# Nanobody variants against a putative pterin-4-alpha-carbinolamine dehydratase

The target is a putative bacterial pterin-4-alpha-carbinolamine dehydratase: MNLAEKHCVPCRGGVPPLKGEALEQMKAQVPGWQVVDEHHLARTHTFPDFRTALDFVNRVGAIAEAEGHHPDVYLSWGKAEVRIWTHKINGLTESDFILAAKIDGLSR

The starting nanobody, numbered sequentially along its chain, is: EVQLVESGGGLVQAGGSLRLFCAASGFTVSDRAMAWLRQAPGKRREWVAYILTDGFTNYADSVRDRFTISRDNAKNTVSLQMNSLKPEDTAIYFCAAPGGPGPGFLVSYEALAHWGQGTQVTVSS

The two are predicted to dock like this:
């Protein structure tokens, strides 16, 4: 089952963040996303105007609500940057990559 | 197999007009948002115009009121009527589409899955 077909699960804490080879294997499944400092995923999306960027952000929000896992989103004219990490462990879990893959599914 | 094929480019004098066409195969142009983008020499590819499934259109400020995007469902094409052409409009023009049908929104530039080969428009002074 690929990442986009899974569902995010709440982090209970005490779980180590993904690092090293495990992180690289997850990253390979969402190649358009950048892994920053082994801490968060980031991806910038560009659009022709504010309306189209806002439409995208609203759809990202709908996915986040359905999964119970929420990104930071930076919206500006023609641009949206999405950042994803698991706050409870201050790092990356499988759920962060699941959310990224579902967001990529908005383009499929 | 999805294909987009642009046509209608060429050399035109400043102030003239040109109509570009984008023929789609492998999907119906009314089922997803469609866009025209362009790339001038040495510049980044930029949005020119888009049309949503509900018929909403918008344009880059530099071409607003001079260019019109439209869709012909019977011919399965999207067109770009370009009037009052300027040398600054010189570029390769691309038709692009998202990977599948969607709820009528336009995907980001980075997520556009299908691109034509492009058609050259050259506007001389």
């Amino acid at each position: 089952m690929n990442l986009a077909e899974k569902h995010c699960v709440p982090c209970r804490g005490g779980v180590p963040p993904l690092k090293g080879e495990a992180l690289e294997q997850m990253k390979a499944q969402v190649p358009g996303w950048q892994v920053v400092d082994e801490h968060h995923l980031a991806r910038t999306h560009t659009f022709p105007d504010f309306r189209t960027a806002l439409d995208f952000v609203n759809r990202v929000g709908a996915i986040a609500e359905a999964e119970g896992h929420h990104p930071d989103v930076y919206l500006s004219w023609g641009k949206a940057e999405v950042r994803i990490w698991t706050h409870k462990i201050n790092g990356l879990t499988e759920s962060d990559f699941i959310l990224a893959a579902k967001i990529d599914g908005l383009s499929r | 197999e999805v294909q987009l094929v642009e046509s209608g480019g060429g050399l035109v004098q400043a102030g003239g007009s040109l109509r570009l066409f984008c023929a789609a195969s492998g999907f119906t142009v009314s089922d997803r948002a469609m866009a025209w983008l362009r790339q001038a020499p040495g510049k980044r590819r930029e949005w020119v115009a888009y049309i949503l499934t509900d018929g909403f259109t918008n344009y880059a400020d530099s071409v607003r009121d001079r260019f019109t995007i439209s869709r012909d469902n019977a011919k399965n094409t999207v067109s770009l009527q370009m009037n009052s052409l300027k040398p600054e409009d010189t570029a390769i023009y691309f038709c692009a589409a998202p990977g599948g049908p969607g709820p009528g929104f336009l995907v980001s530039y980075e997520a556009l899955a299908h691109w034509g080969q492009g058609t050259q428009v050259t506007v001389s002074s």

Everything said here about binding rests on prediction, with structures and outcomes alike computed rather than measured.

1. We begin in the binder's CDR3 with S to P at position 108, which is predicted to strengthen binding. The serine lies against target H45 and F47. Proline keeps both contacts and also reaches target F56, while the neighbouring binder Y109 settles against target T46. A compact, nonpolar ring probably suits this aromatic patch better than a hydroxyl does. This variant becomes the reference, the best design so far, on which further substitutions are made.

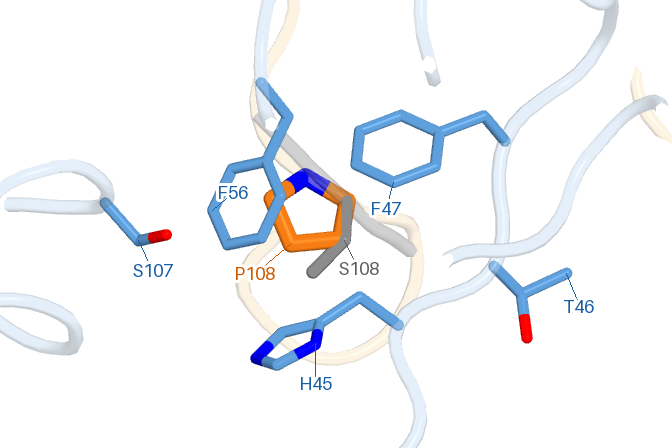
S to P at position 108, with the old side chain in gray, the new one in orange and target H45, T46, F47, F56 and S107 in blue. These views use one predicted model apiece and draw its polar contacts as dashes; the text counts only contacts that most of the models share.

2. With L to Y at position 106, also in CDR3, the nanobody is expected to be a much weaker binder. The leucine rests against target P48 and T52, whereas the tyrosine variant cannot be placed on the target with confidence. The space may be too tight for a larger ring with a polar tip. We keep the leucine.

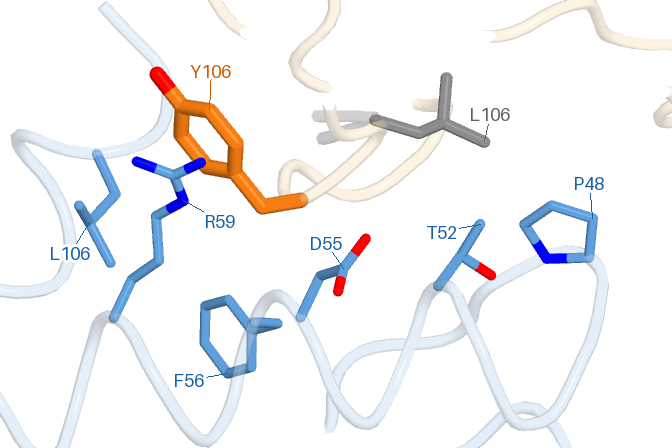
L to Y at position 106, near target P48, T52, D55 and F56.

3. This variant combines G to N at position 104, L to D at position 106 and E to L at position 110, and is predicted to weaken binding greatly. In the reference, binder G104 has no steady partner, but binder E110 lies against target H45 and T46 and hydrogen-bonds to the side chain and backbone of T46. Leucine cannot form those bonds, and aspartate puts a charge where binder L106 meets target P48 and T52. No reliable pose emerges, and we cannot divide the blame. The reference stands.

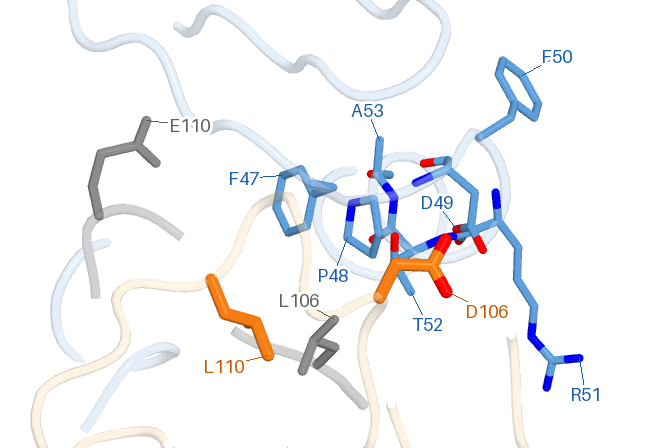
L to D at position 106 and E to L at position 110, laid onto the reference pose beside target residues F47 to A53.

4. Y to D at position 109 in CDR3 is predicted to be very harmful. The tyrosine touches target T46, and their backbones share a hydrogen bond. Aspartate could in principle keep that bond, yet the modelled complex becomes uncertain. Perhaps the aromatic side chain helps hold the loop in shape against the target strand. Tyrosine stays.

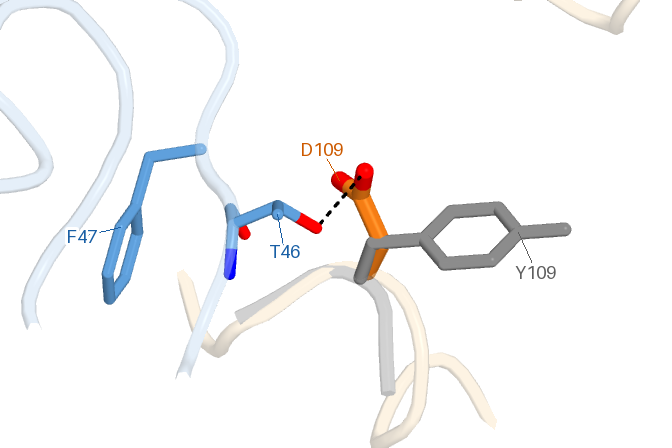
Y to D at position 109, with target T46 and F47.

5. Next is V to T at position 107, which is predicted to weaken binding. This CDR3 valine contacts target S107, and with threonine there is no dependable pose. The two side chains are nearly the same size, so the added polarity is a likelier cause than crowding. The substitution is dropped.

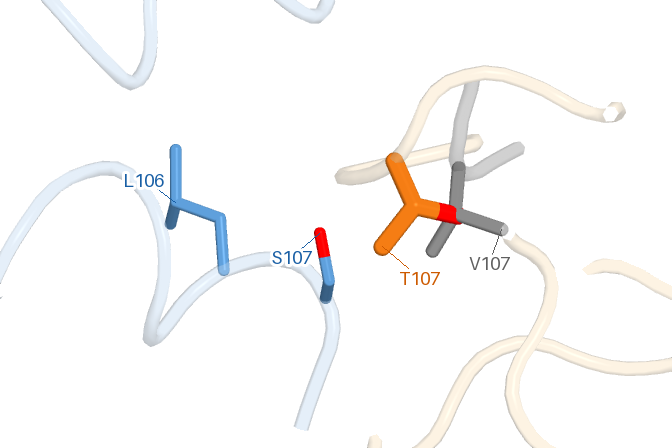
V to T at position 107, with target L106 and S107.

6. In CDR2, N to M at position 58 is expected to give a much weaker binder. The asparagine hydrogen-bonds to D49 in a target loop. Methionine has no side-chain donor to offer that carboxylate, which may explain why the variant finds no convincing placement. The reference keeps its asparagine.

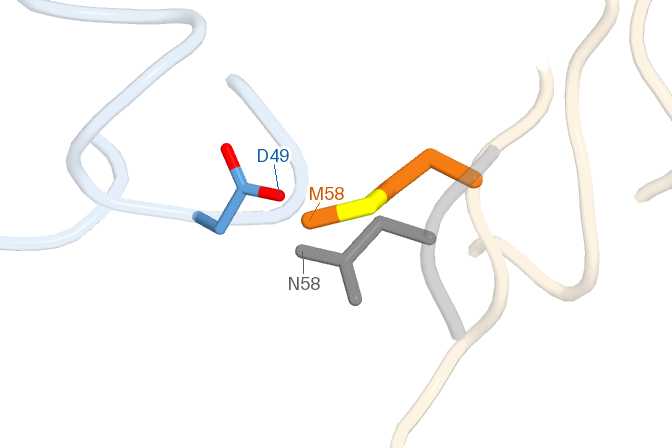
N to M at position 58, with target D49.

7. Back in CDR3, A to Y at position 111 is predicted to be helpful. Alanine reaches only target S107. Tyrosine spreads across target R43, H45, F56, D104, L106 and S107, and hydrogen-bonds to H45 and D104. It appears to fill a space between strand and helix that suits a large ring with a polar end. Elsewhere, binder G99 gains a backbone hydrogen bond with target S107, while binder V107 and Y109 lose their packing against target S107 and T46. This is our new reference.

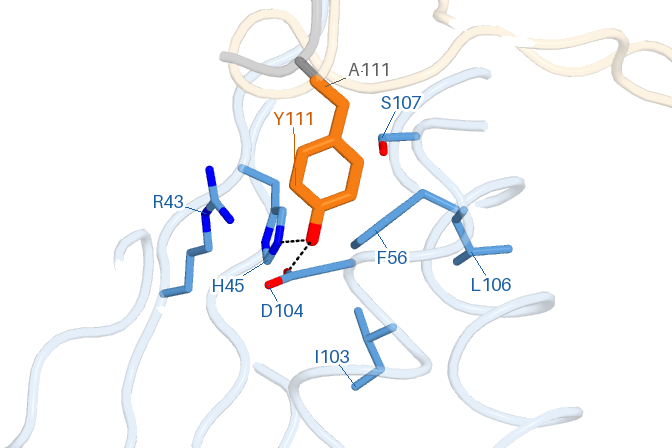
A to Y at position 111, among target R43, H45, F56, I103, D104, L106 and S107.

8. G to Y at position 104 is predicted to weaken binding sharply. This CDR3 glycine only grazes target R59. Tyrosine finds no lasting contact of its own, and the adjacent binder P103 comes away from R59. The loop may need glycine's backbone freedom here, and we retain it.

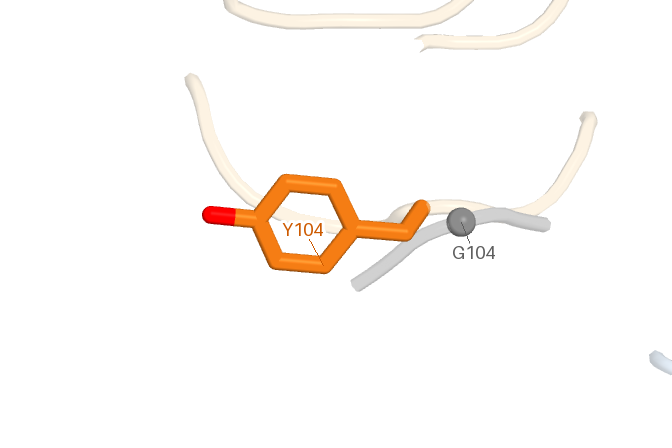
G to Y at position 104, with no target residue near enough to be drawn.

9. The variant with P to E at position 108 is expected to be a far weaker binder. Proline sits against target H45, F47 and F56, while glutamate leaves the pose unresolved. Burying a carboxylate in that largely nonpolar patch would plausibly be costly. Proline remains.

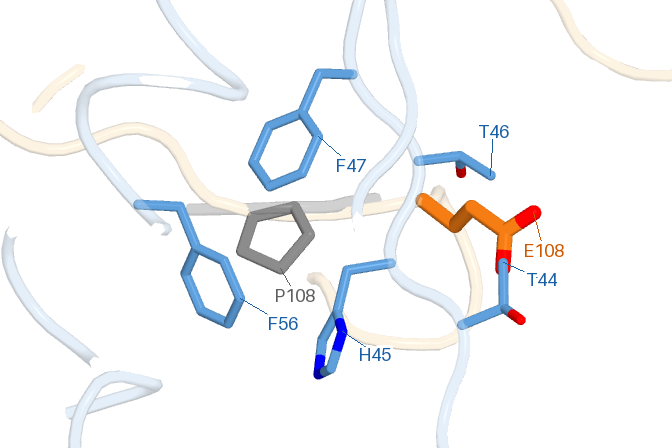
P to E at position 108, laid onto the reference pose near target H45, T46, F47 and F56.

10. Together, F to G at position 105, L to S at position 106 and E to D at position 110 are predicted to be very harmful. The first two remove nonpolar side chains that meet target R59 and L106, and target P48 and T52, respectively. The third keeps the charge but shortens the reach toward target T46. Any of these could matter, and there is no trustworthy structure to consult. None is carried forward.

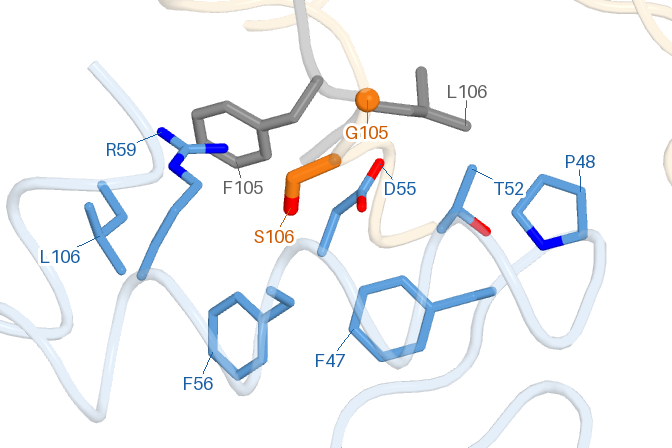
L to S at position 106 and F to G at position 105, near target P48, T52, R59 and L106.

11. Now we take F to I at position 56 in CDR2, with P to N at position 101 and F to L at position 105 in CDR3, a set predicted to strengthen binding. Isoleucine preserves the contact with target R51. Where proline only brushes target R108, asparagine lies against it and forms a backbone-to-backbone hydrogen bond, possibly helped by a freer backbone and an NH that proline lacks. Binder L105 meets target D55 in place of R59 and L106, and binder G99 loses its bond to target S107. No single substitution can take the credit, and all three enter the reference.

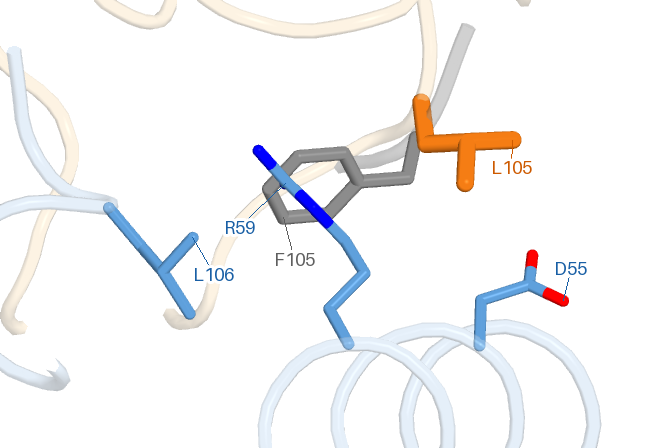
F to L at position 105, with target D55, R59 and L106.

12. The reversal Y to A at position 111 is predicted to weaken binding greatly. The tyrosine's broad contact, which here includes target I103, shrinks to a faint touch on target S107, and its hydrogen bonds to H45 and D104 vanish. Binder N101 also lets go of target R108. Binder G102 picks up a backbone bond there, and binder V107 and Y109 regain their packing, but this evidently does not compensate. The single substitution supports the importance of the tyrosine, which we keep.

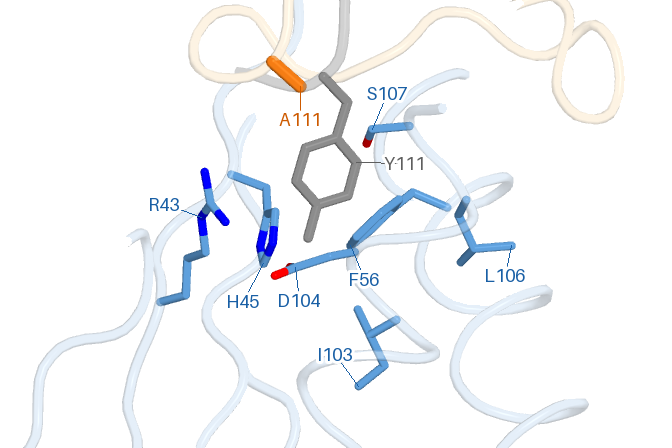
Y to A at position 111, among target R43, H45, F56, I103, D104, L106 and S107.

13. With G to D at position 102, E to A at position 110 and Y to T at position 111, we expect a much weaker binder. Unlike the glycine, aspartate packs against target R59 and L106 and forms a salt bridge with R59. However, alanine loses the hydrogen bonds to target T46, and threonine scarcely reaches target R43 and S107. The pose shifts, separating binder W47, I56 and P103 from target F47, R51 and R59, respectively. A new charge pair seems unable to offset these losses, and the reference is unchanged.

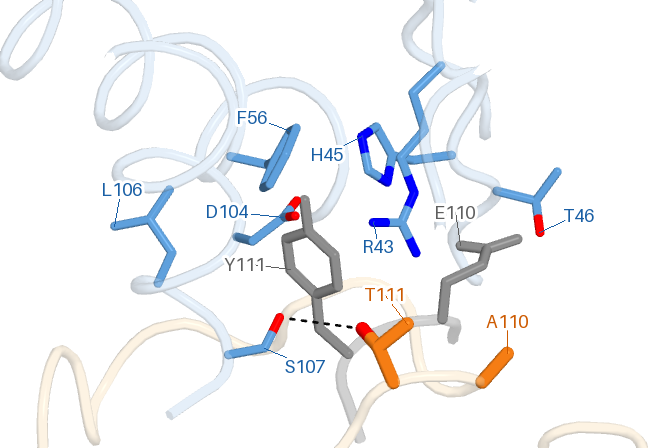
Y to T at position 111 and E to A at position 110, near target R43, H45, T46, D104 and S107.

14. P to S at position 108, E to A at position 110 and Y to A at position 111 are jointly predicted to be very harmful. All three reference residues touch target H45, and between them they cover the aromatic patch and hydrogen-bond to target T46 and D104. Without them, the binder has no well-defined placement. This agrees with the single substitutions at 108 and 111, though it does not isolate the role of 110. We set the variant aside.

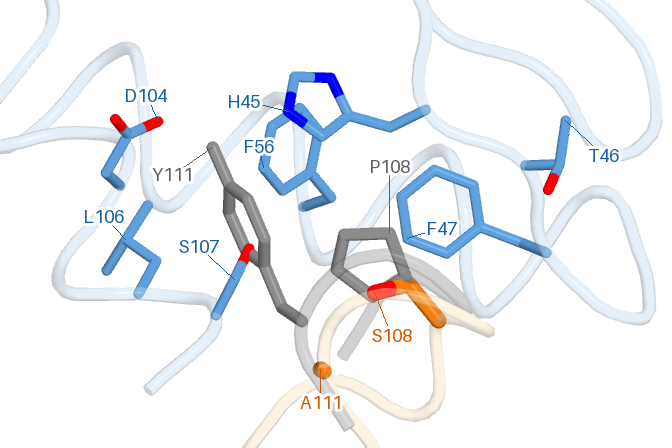
Y to A at position 111 and P to S at position 108, near target H45, F47, F56 and D104.

15. The combination of I to F at position 56, G to S at position 102 and L to F at position 105 is expected to be a stronger binder. Binder position 56 still contacts target R51, and binder F105 trades target D55 for target F56, R59 and L106. Glycine only skims target R59 and R108, whereas serine hydrogen-bonds to the backbone of target L106. Binder N101 adds a bond to the backbone of target R108, while binder P103 leaves target R59. This becomes the reference. With both phenylalanines restored, it differs from variant 7 only by N101 and S102, so that pair is predicted to be helpful, probably by engaging the backbone at the target's C-terminal end.

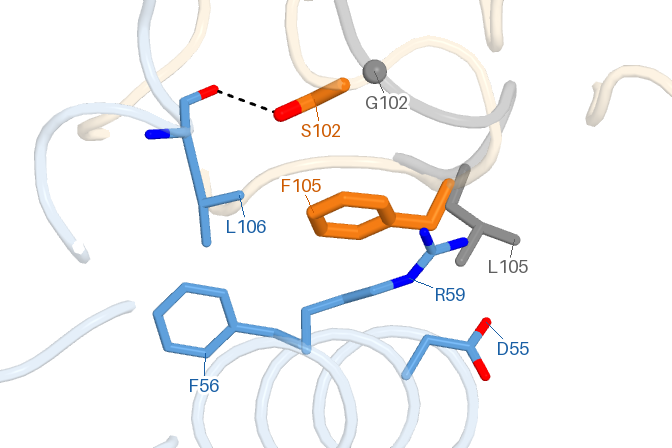
L to F at position 105 and G to S at position 102, with target D55, F56, R59 and L106.

16. G to Q at position 99, G to A at position 104 and P to D at position 108 together are predicted to weaken binding severely. The glycines make only glancing contacts, the first with target S107 and R108 and the second with R59, but they may permit the loop's shape. Aspartate would bring a charge to the aromatic patch, as glutamate does in variant 9. With no reliable pose, both explanations stay open. We stay with the reference.

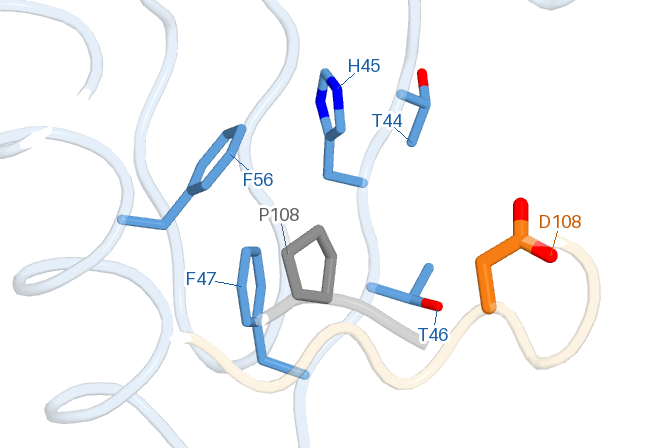
P to D at position 108, laid onto the reference pose near target H45, T46, F47 and F56.

17. On its own, F to D at position 105 is predicted to be harmful. Aspartate forms a salt bridge with target R59, and binder S102 gains a hydrogen bond to the same arginine. But the ring's contacts with target F56 and L106 disappear, and the new carboxylate sits close to target D55. Lost packing and charge repulsion probably outweigh the gains, so phenylalanine stays.

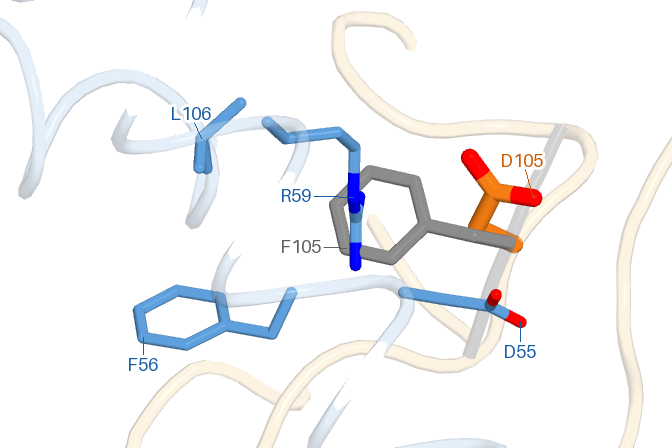
F to D at position 105, with target D55, F56, R59 and L106.

18. A variant carrying L to F at position 52, Y to F at position 109 and Y to R at position 111 is expected to be a far weaker binder. In the reference, L52 of CDR2 hardly meets target R51, and binder Y109 bonds to target T46 through its backbone. Binder Y111 has the most contacts to lose, and arginine there would bring a positive charge near target R43. That makes it a suspect, but the substitutions are not separated and the complex is too uncertain to interpret. None is kept.

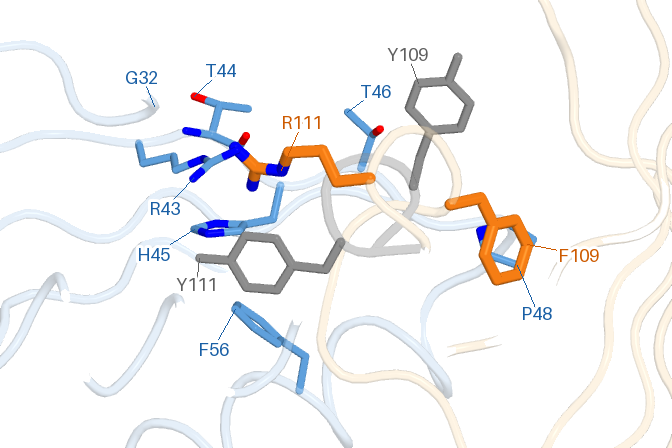
Y to R at position 111 and Y to F at position 109, laid onto the reference pose near target R43, H45, T46 and F56.

19. In CDR3, G to Y at position 99, G to F at position 100 and A to K at position 113 are predicted to be very harmful as a group. Faint contacts become closer ones, with binder Y99 against target S107 and R108 and binder F100 against R108. Lysine, like alanine, only grazes target S107. Meanwhile, binder N101 loses a hydrogen bond to the backbone of target G105, and binder F105 and Y111 both lose target L106. The added bulk may disturb more valuable contacts nearby. The reference holds.

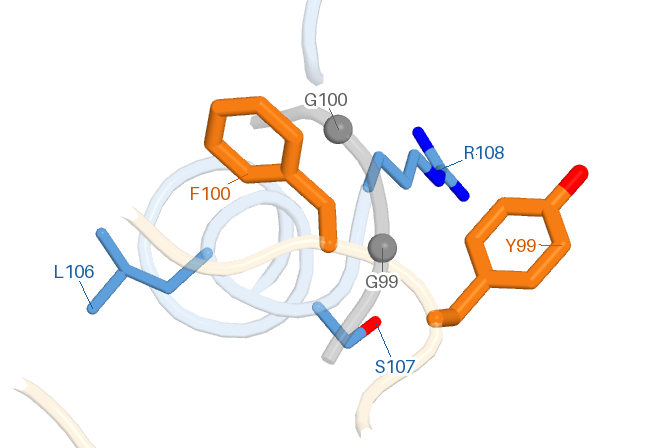
G to Y at position 99 and G to F at position 100, with target L106, S107 and R108.

The best design overall is variant 15, which has a confidently modelled interface and is expected to be a much stronger binder than the start. It carries P to N at position 101, G to S at position 102, S to P at position 108 and A to Y at position 111.

Its sequence is: EVQLVESGGGLVQAGGSLRLFCAASGFTVSDRAMAWLRQAPGKRREWVAYILTDGFTNYADSVRDRFTISRDNAKNTVSLQMNSLKPEDTAIYFCAAPGGNSPGFLVPYEYLAHWGQGTQVTVSS

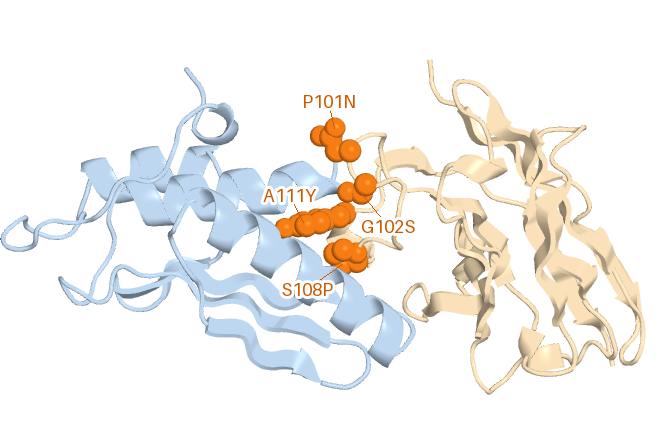
The whole final complex, with the target in pale blue, the binder in pale orange and the side chains that differ from the start as orange spheres.

So what does this target want from a binder? The predictions favor a CDR3 that spans the target's strand around H45 and its neighbouring helices. The clearest preferences are a compact, nonpolar proline at binder position 108, against target H45, F47 and F56, and a tyrosine at 111 that packs broadly and hydrogen-bonds to target H45 and D104. Between them, binder Y109 and E110 hold target T46 through backbone and side-chain hydrogen bonds, although E110 is only ever changed alongside other residues.

Around that core, the predictions favor nonpolar side chains at binder positions 105 to 107, with phenylalanine, leucine and valine in the best design. They also favor the small polar pair N101 and S102, which bond to the target's C-terminal backbone. In CDR2, binder N58 and Y50 hydrogen-bond to target D49, and binder F56 rests on target R51, while framework W47 covers target F47 and P48. Binder W47 and Y50 are never varied, so their roles come from modelled contacts alone.

The predictions disfavor acidic residues at binder positions 105, 108 and 109, tyrosine at 106, and loss of the hydrogen-bonding side chain at 58. They also disfavor bulky replacements for the glycine at 104 and, less certainly, those at 99 and 100. In these variants, a new salt bridge or aromatic contact is not predicted to pay off when it costs the packing and hydrogen bonds at the centre of the interface.